# Nanobody design against a Phytophthora fragariae Myb/SANT-like protein

The target is a Myb/SANT-like DNA-binding domain-containing protein from Phytophthora fragariae.

Target sequence: MDQVMVHDLMSLHYEAHAARFSKAKNNAALKEAWLLLSTELSTNQGMSISSEQCKNKLKWLKRKWAEYNADIRATGGG

Starting nanobody, numbered sequentially along the chain: QVQLVETGGGSVQAGDSLTLSCAASERISSFDILGWYRQVPGKEREPVAALLTALGLTNYADSVEGRFTISRDNAKNTMYLRMSSLKPEDTAVYYCAAGQQDLSGETYAYWGQGTQVTVSS

All structures and outcomes here are computed predictions, and none has been tested experimentally.

## CDR3 and the target helix around Trp60

The first trial changes the binder's threonine 107 to proline in CDR3, and predicted binding is weaker. Either residue rests against target Trp60. Elsewhere, binder Ile33 reaches target Tyr68 while binder Leu52 leaves target Met10. Proline's restricted backbone may suit this loop poorly.

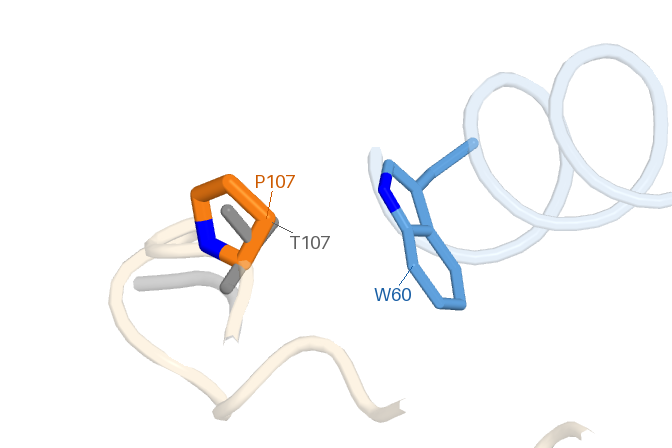
Threonine 107 to proline beside target Trp60, with the old side chain gray, the new one orange and target residues blue. Throughout, dashed lines are the polar contacts of just the one model drawn; some don't hold up in repeat predictions, and the text doesn't count them.

Changing alanine 97 to proline, at the base of CDR3, leaves predicted binding about the same. Alanine has no stable contact with the target, and proline only grazes target Tyr68. The starting sequence remains the working design.

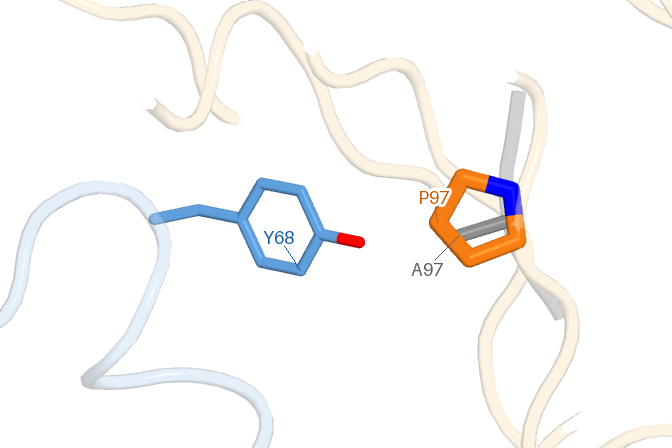
Alanine 97 to proline, near target Tyr68.

With glutamine 101 to isoleucine in CDR3, the nanobody performs about equally in silico. Glutamine lies against target Lys57 and Trp60, with a backbone hydrogen bond to Lys57. The pose shifts, and isoleucine sits against target Lys64, Trp65 and Tyr68. Binder Leu55 gains target Tyr14 and Leu61, but binder Asp32 loses its packing and its salt bridge to target Lys57. Gains and losses appear to cancel, and Gln101 stays.

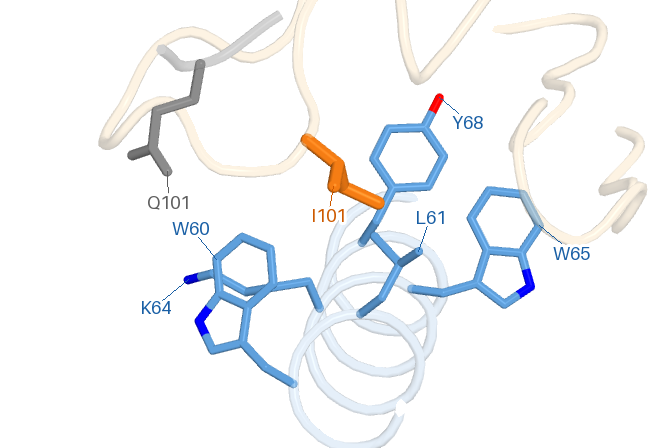
Glutamine 101 to isoleucine, with the old binder overlaid on the new pose, and target Trp60, Leu61, Lys64, Trp65 and Tyr68.

## The CDR2 and CDR1 surface

Threonine 53 to asparagine, in CDR2, makes the nanobody more likely to bind, by the model. Asparagine keeps threonine's packing against target Gln3 but loses its hydrogen bond. Binder Glu46 and Asp62 now reach target Thr75 and Gly76, while contacts with target His7, Met10 and Lys57 thin out. The local contacts do not explain the gain, which may reflect a small change in seating. This becomes the working design.

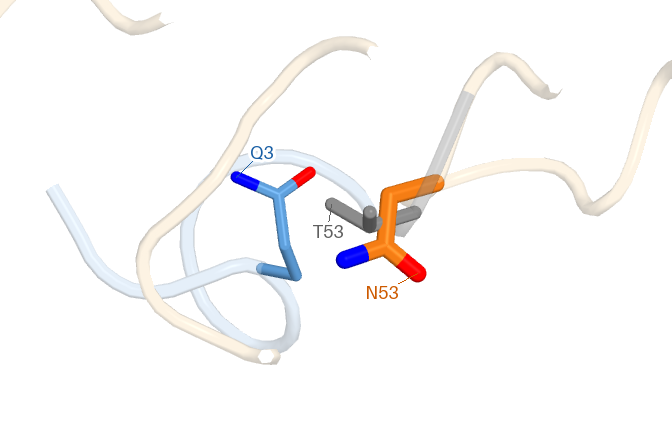
Threonine 53 to asparagine, beside target Gln3.

Predicted binding weakens when asparagine 59 is changed to phenylalanine in CDR2. Asparagine hydrogen-bonds to target Asn69 and touches Trp65 and Ile72. Phenylalanine meets Trp65 and Asn69 but cannot make that bond, and binder Ile33, Tyr37 and Ala50 lose contacts with target Trp65 or Tyr68. The ring may crowd its neighbours off this aromatic patch.

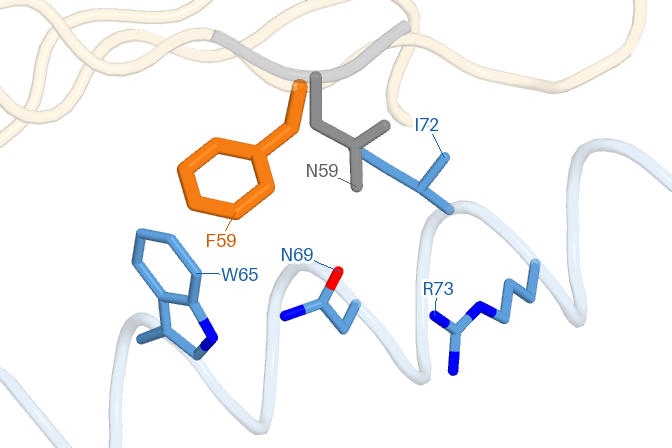
Asparagine 59 to phenylalanine, with target Trp65, Asn69, Ile72 and Arg73.

The next trial, leucine 57 to tyrosine in CDR2, makes no real difference in silico. Both side chains only brush target Trp65, so the ring adds no useful contact. Leu57 stays.

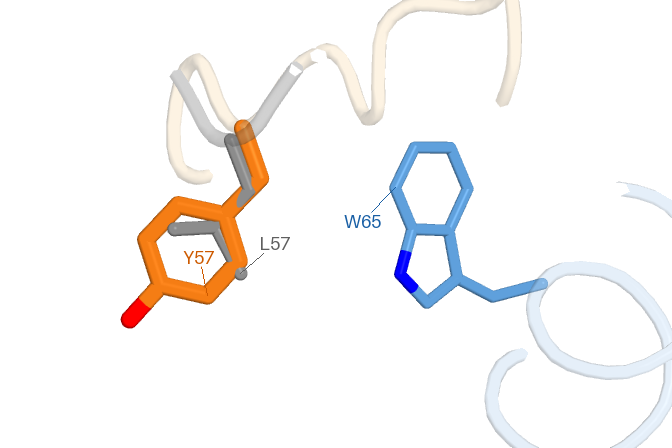
Leucine 57 to tyrosine, near target Trp65.

Pairing aspartate 32 to glutamine in CDR1 with leucine 51 to aspartate in CDR2 leaves the nanobody far less likely to bind, by the model. Asp32 forms a salt bridge with target Lys57 and lies against Trp60 and Leu61, whereas Leu51 hardly meets target Trp65. The variant has no reliable placement on the target, and this trial alone cannot separate the two substitutions.

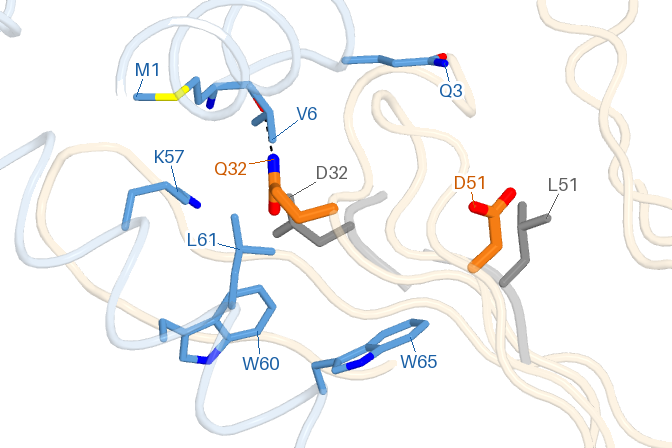
Aspartate 32 to glutamine and leucine 51 to aspartate, with target residues including Lys57, Trp60, Leu61 and Trp65.

A variant with leucine 52 to threonine, in CDR2, underperforms in silico. Threonine still touches target Trp65, but binder Ile33 loses that residue and binder Asp62 loses target Gly76. A shorter, more polar side chain probably supports the hydrophobic cluster less well.

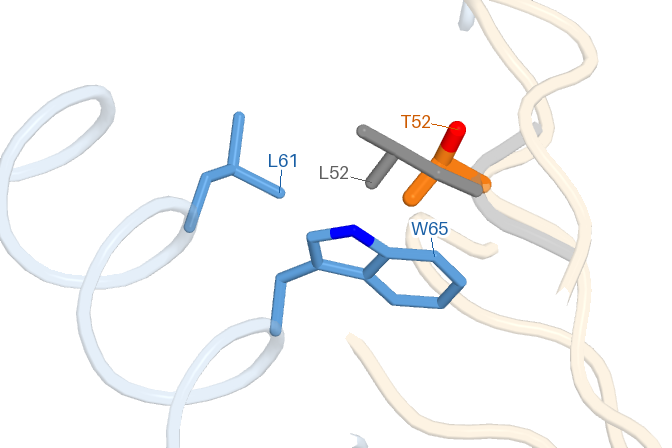
Leucine 52 to threonine, with target Leu61 and Trp65.

## CDR3 near target Met1 and Trp60

Predicted binding holds steady with leucine 103 to methionine. Both residues lie against target Met1 and make a backbone hydrogen bond to target Gln53. A similarly sized hydrophobic side chain seems to do the same job, and Leu103 is retained.

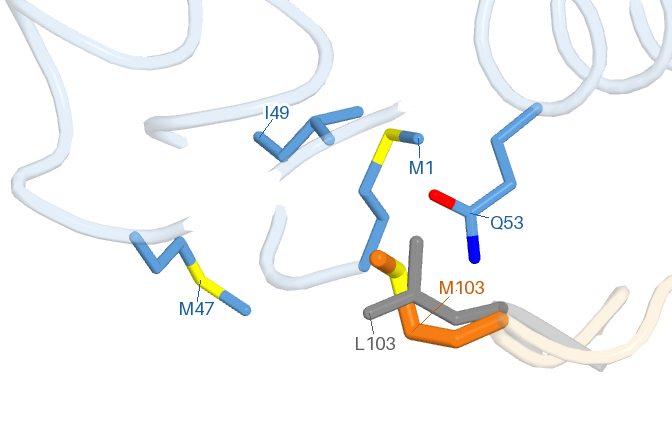
Leucine 103 to methionine, with target Met1, Met47, Ile49 and Gln53.

Threonine 107 to phenylalanine gives weaker predicted binding. The ring keeps the contact with target Trp60 and adds Lys64, while binder Asp62 loses target Gly76. The contacts offer no clear reason, but neither proline nor phenylalanine matches threonine here, which suggests a preference for its small polar side chain.

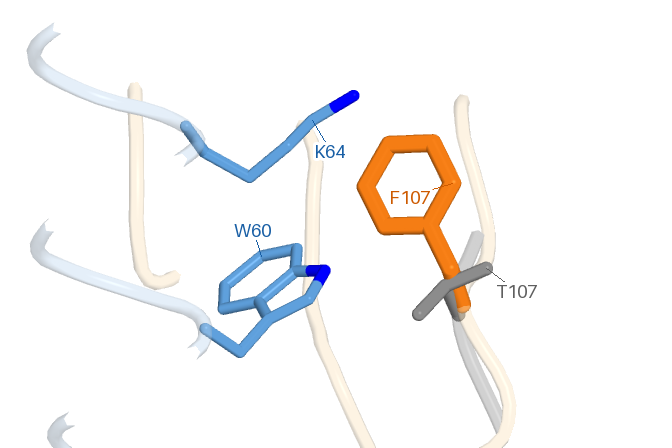
Threonine 107 to phenylalanine, with target Trp60 and Lys64.

Together, aspartate 102 to phenylalanine and leucine 103 to isoleucine underperform by a wide margin in silico. Asp102 has no lasting target contact, while Leu103 engages target Met1 and Gln53. The model cannot place the variant with any certainty. Losing the charge, adding a ring or branching next to the backbone could each disturb the loop, and neither substitution is tested alone.

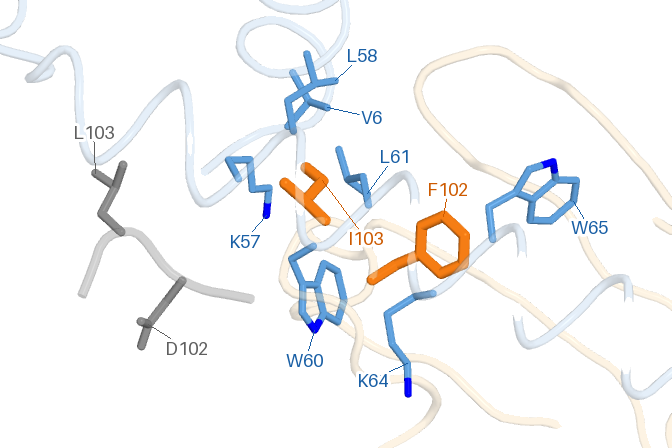
Aspartate 102 to phenylalanine and leucine 103 to isoleucine, overlaid on the earlier pose, with target residues including Lys57, Trp60 and Leu61.

## Around the target's N-terminal end

On its own, aspartate 32 to glutamine makes binding less likely, by the model. Glutamine keeps the packing on target Trp60 and Leu61 and hydrogen-bonds to target Lys57 and the Met1 backbone. Binder Asn74 also gains a hydrogen bond to target Gln3. These neutral bonds apparently do not make up for the lost salt bridge. The drop is smaller than in the earlier pair, implicating Asp51 in that larger loss.

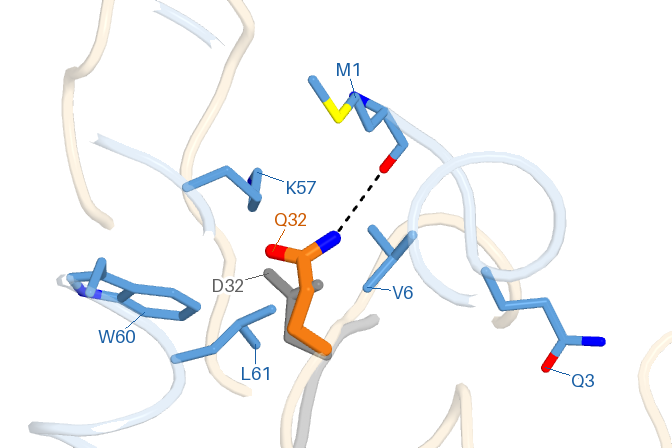
Aspartate 32 to glutamine, with target Met1, Gln3, Val6, Lys57, Trp60 and Leu61.

Predicted binding is much weaker after alanine 54 to glutamate in CDR2. Alanine's methyl group fits against target Val6 and His7, whereas the glutamate variant has no dependable binding position. The spot is probably too tight and nonpolar for a long, charged side chain.

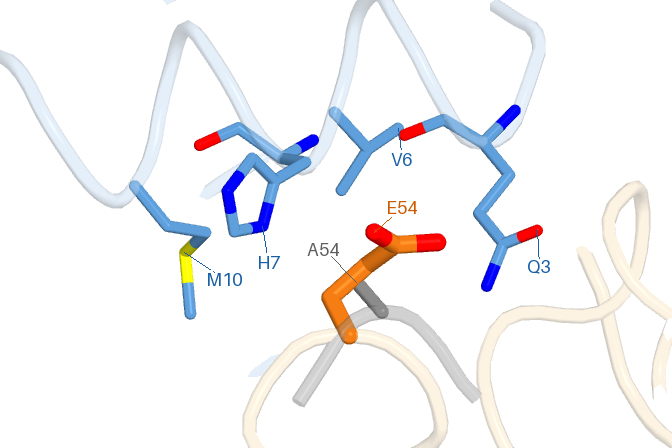
Alanine 54 to glutamate, with target Gln3, Val6, His7 and Met10.

Combining asparagine 53 to threonine, a reversion, with glutamate 106 to lysine in CDR3 weakens predicted binding. Thr53 makes a backbone hydrogen bond to target Gln3, but binder Ser29 loses its own, and binder Glu46 leaves target Thr75. Neither residue at 106 contacts the target steadily. The result fits the earlier preference for Asn53, though Lys106 may contribute.

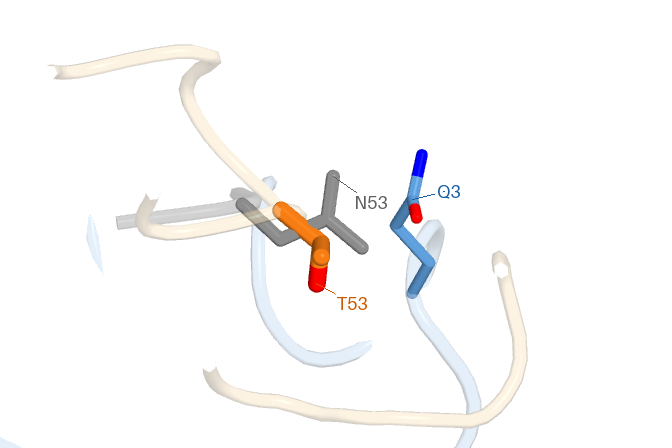
Asparagine 53 to threonine, beside target Gln3.

Serine 29 to threonine, in CDR1, performs on a par with the working design in silico. The backbone hydrogen bond to target Gln3 survives, the hydrogen bond to target Asp2 goes, and binder Gln101 regains packing on target Lys57. The bond to Asp2 therefore seems dispensable, though Ser29 stays.

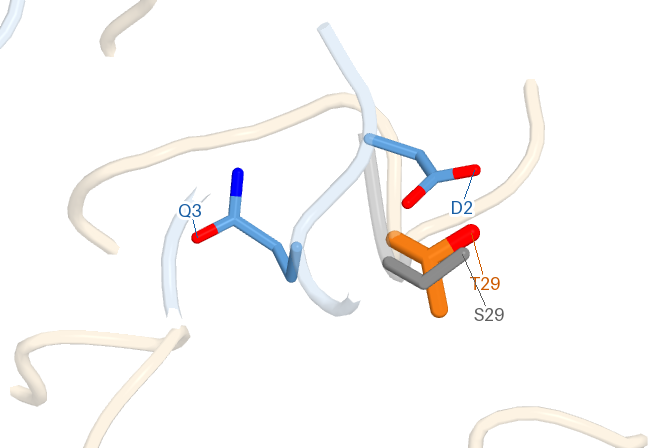
Serine 29 to threonine, with target Asp2 and Gln3.

## The face from target Met10 to Tyr68

With alanine 50 to isoleucine in CDR2, predicted binding is stronger. Alanine touches target Trp65 and Tyr68, and isoleucine extends that contact to Asn69 and Ile72. Binder Tyr37 and Asn59 give up contacts with the same aromatic pair, while binder Asn74 gains a hydrogen bond to target Gln3. The larger aliphatic side chain probably fills space along the helix, and it joins Asn53 in the working design.

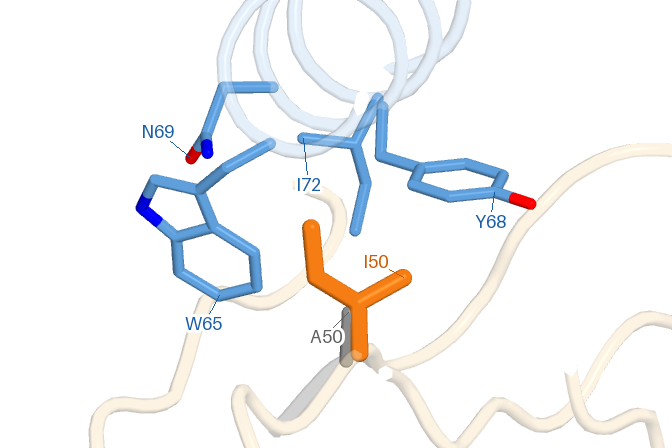
Alanine 50 to isoleucine, with target Trp65, Tyr68, Asn69 and Ile72.

Next door, leucine 51 to tryptophan makes the nanobody much less likely to bind, by the model. Both residues only skim target Trp65, but the contacts around target Gln3 rearrange and binder Ile33 loses Trp65. Position 51 usually faces into a nanobody's core, so bulk here, like the earlier charge, may distort the scaffold beneath the loops.

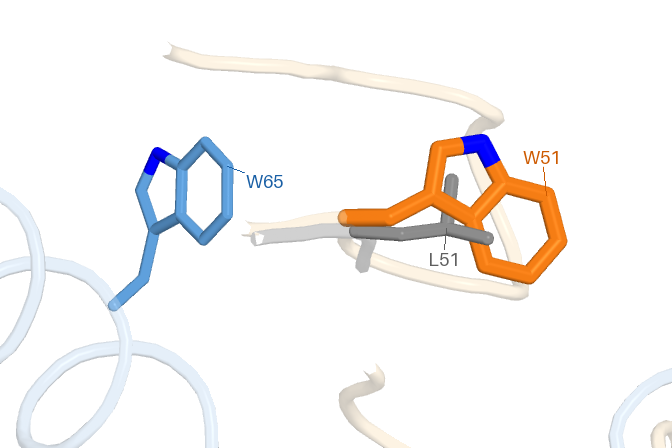
Leucine 51 to tryptophan, near target Trp65.

A CDR3 variant with glycine 99 to aspartate and glutamine 100 to lysine outperforms the working design in silico. Gly99 scarcely reaches target Trp60, whereas Asp99 lies against Trp60 and Tyr68, hydrogen-bonds to Tyr68 and forms a salt bridge with target Lys64. Position 100 stays marginal, and binder Ser29 regains its bond to target Asp2. The contacts point to Asp99, but neither substitution is tested alone. Both are carried forward.

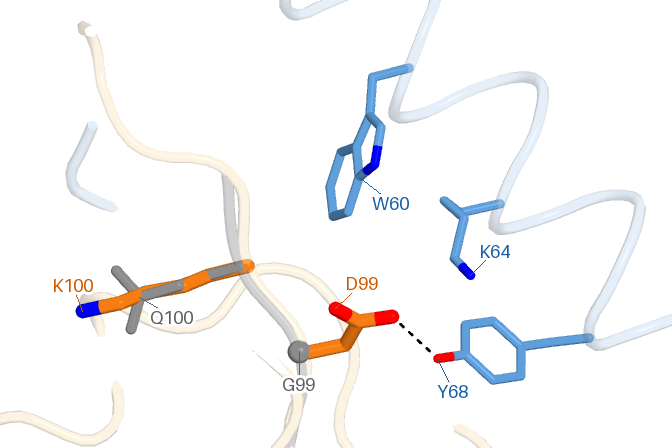
Glycine 99 to aspartate and glutamine 100 to lysine, with target Trp60, Lys64 and Tyr68.

Leucine 55 to isoleucine, in CDR2, leaves predicted binding essentially unchanged. Either isomer rests on target Met10, and a new contact between binder Leu57 and target Trp65 brings no evident benefit. Leu55 stays.

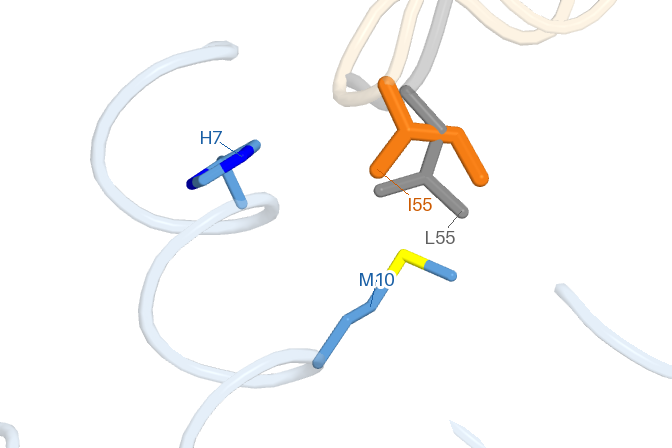
Leucine 55 to isoleucine, with target His7 and Met10.

## The complete interface

The best design carries Ile50, Asn53, Asp99 and Lys100, and it far outperforms the starting nanobody in silico.

Final sequence: QVQLVETGGGSVQAGDSLTLSCAASERISSFDILGWYRQVPGKEREPVAILLNALGLTNYADSVEGRFTISRDNAKNTMYLRMSSLKPEDTAVYYCAADKQDLSGETYAYWGQGTQVTVSS

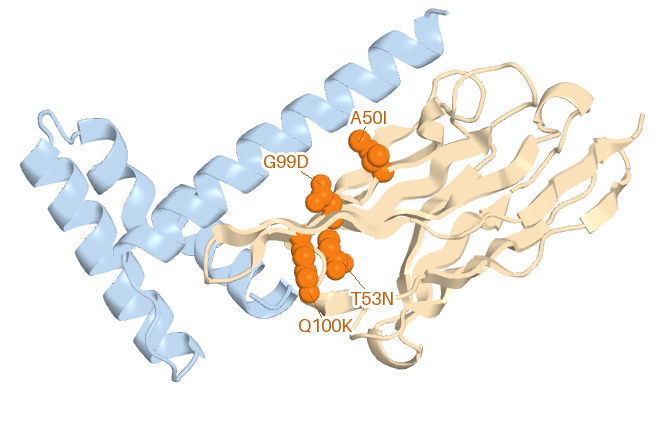
The final complex, with the target pale blue, the binder pale orange and the side chains that differ from the start as orange spheres.

The predictions favor aliphatic side chains at binder positions 33, 50 and 52, covering the target's Leu61, Trp65 and Tyr68, with isoleucine preferred to alanine at 50. Beside this cluster they favor acidic partners for the target's lysines: Asp32 for Lys57 and Asp99, tested only with Lys100, for Lys64. Binder Asn59 supplies a hydrogen bond to target Asn69, and Thr107 rests on target Trp60.

At the target's N-terminal end, they favor binder Asn53 against Gln3, a small Ala54 against Val6 and His7, leucine or isoleucine at 55 against Met10, and leucine or methionine at 103 against Met1. They disfavor glutamate at 54, tryptophan or probably aspartate at 51, threonine at 52, loss of the charge at 32, phenylalanine at 59 or 107, proline at 107, and Phe102 combined with Ile103.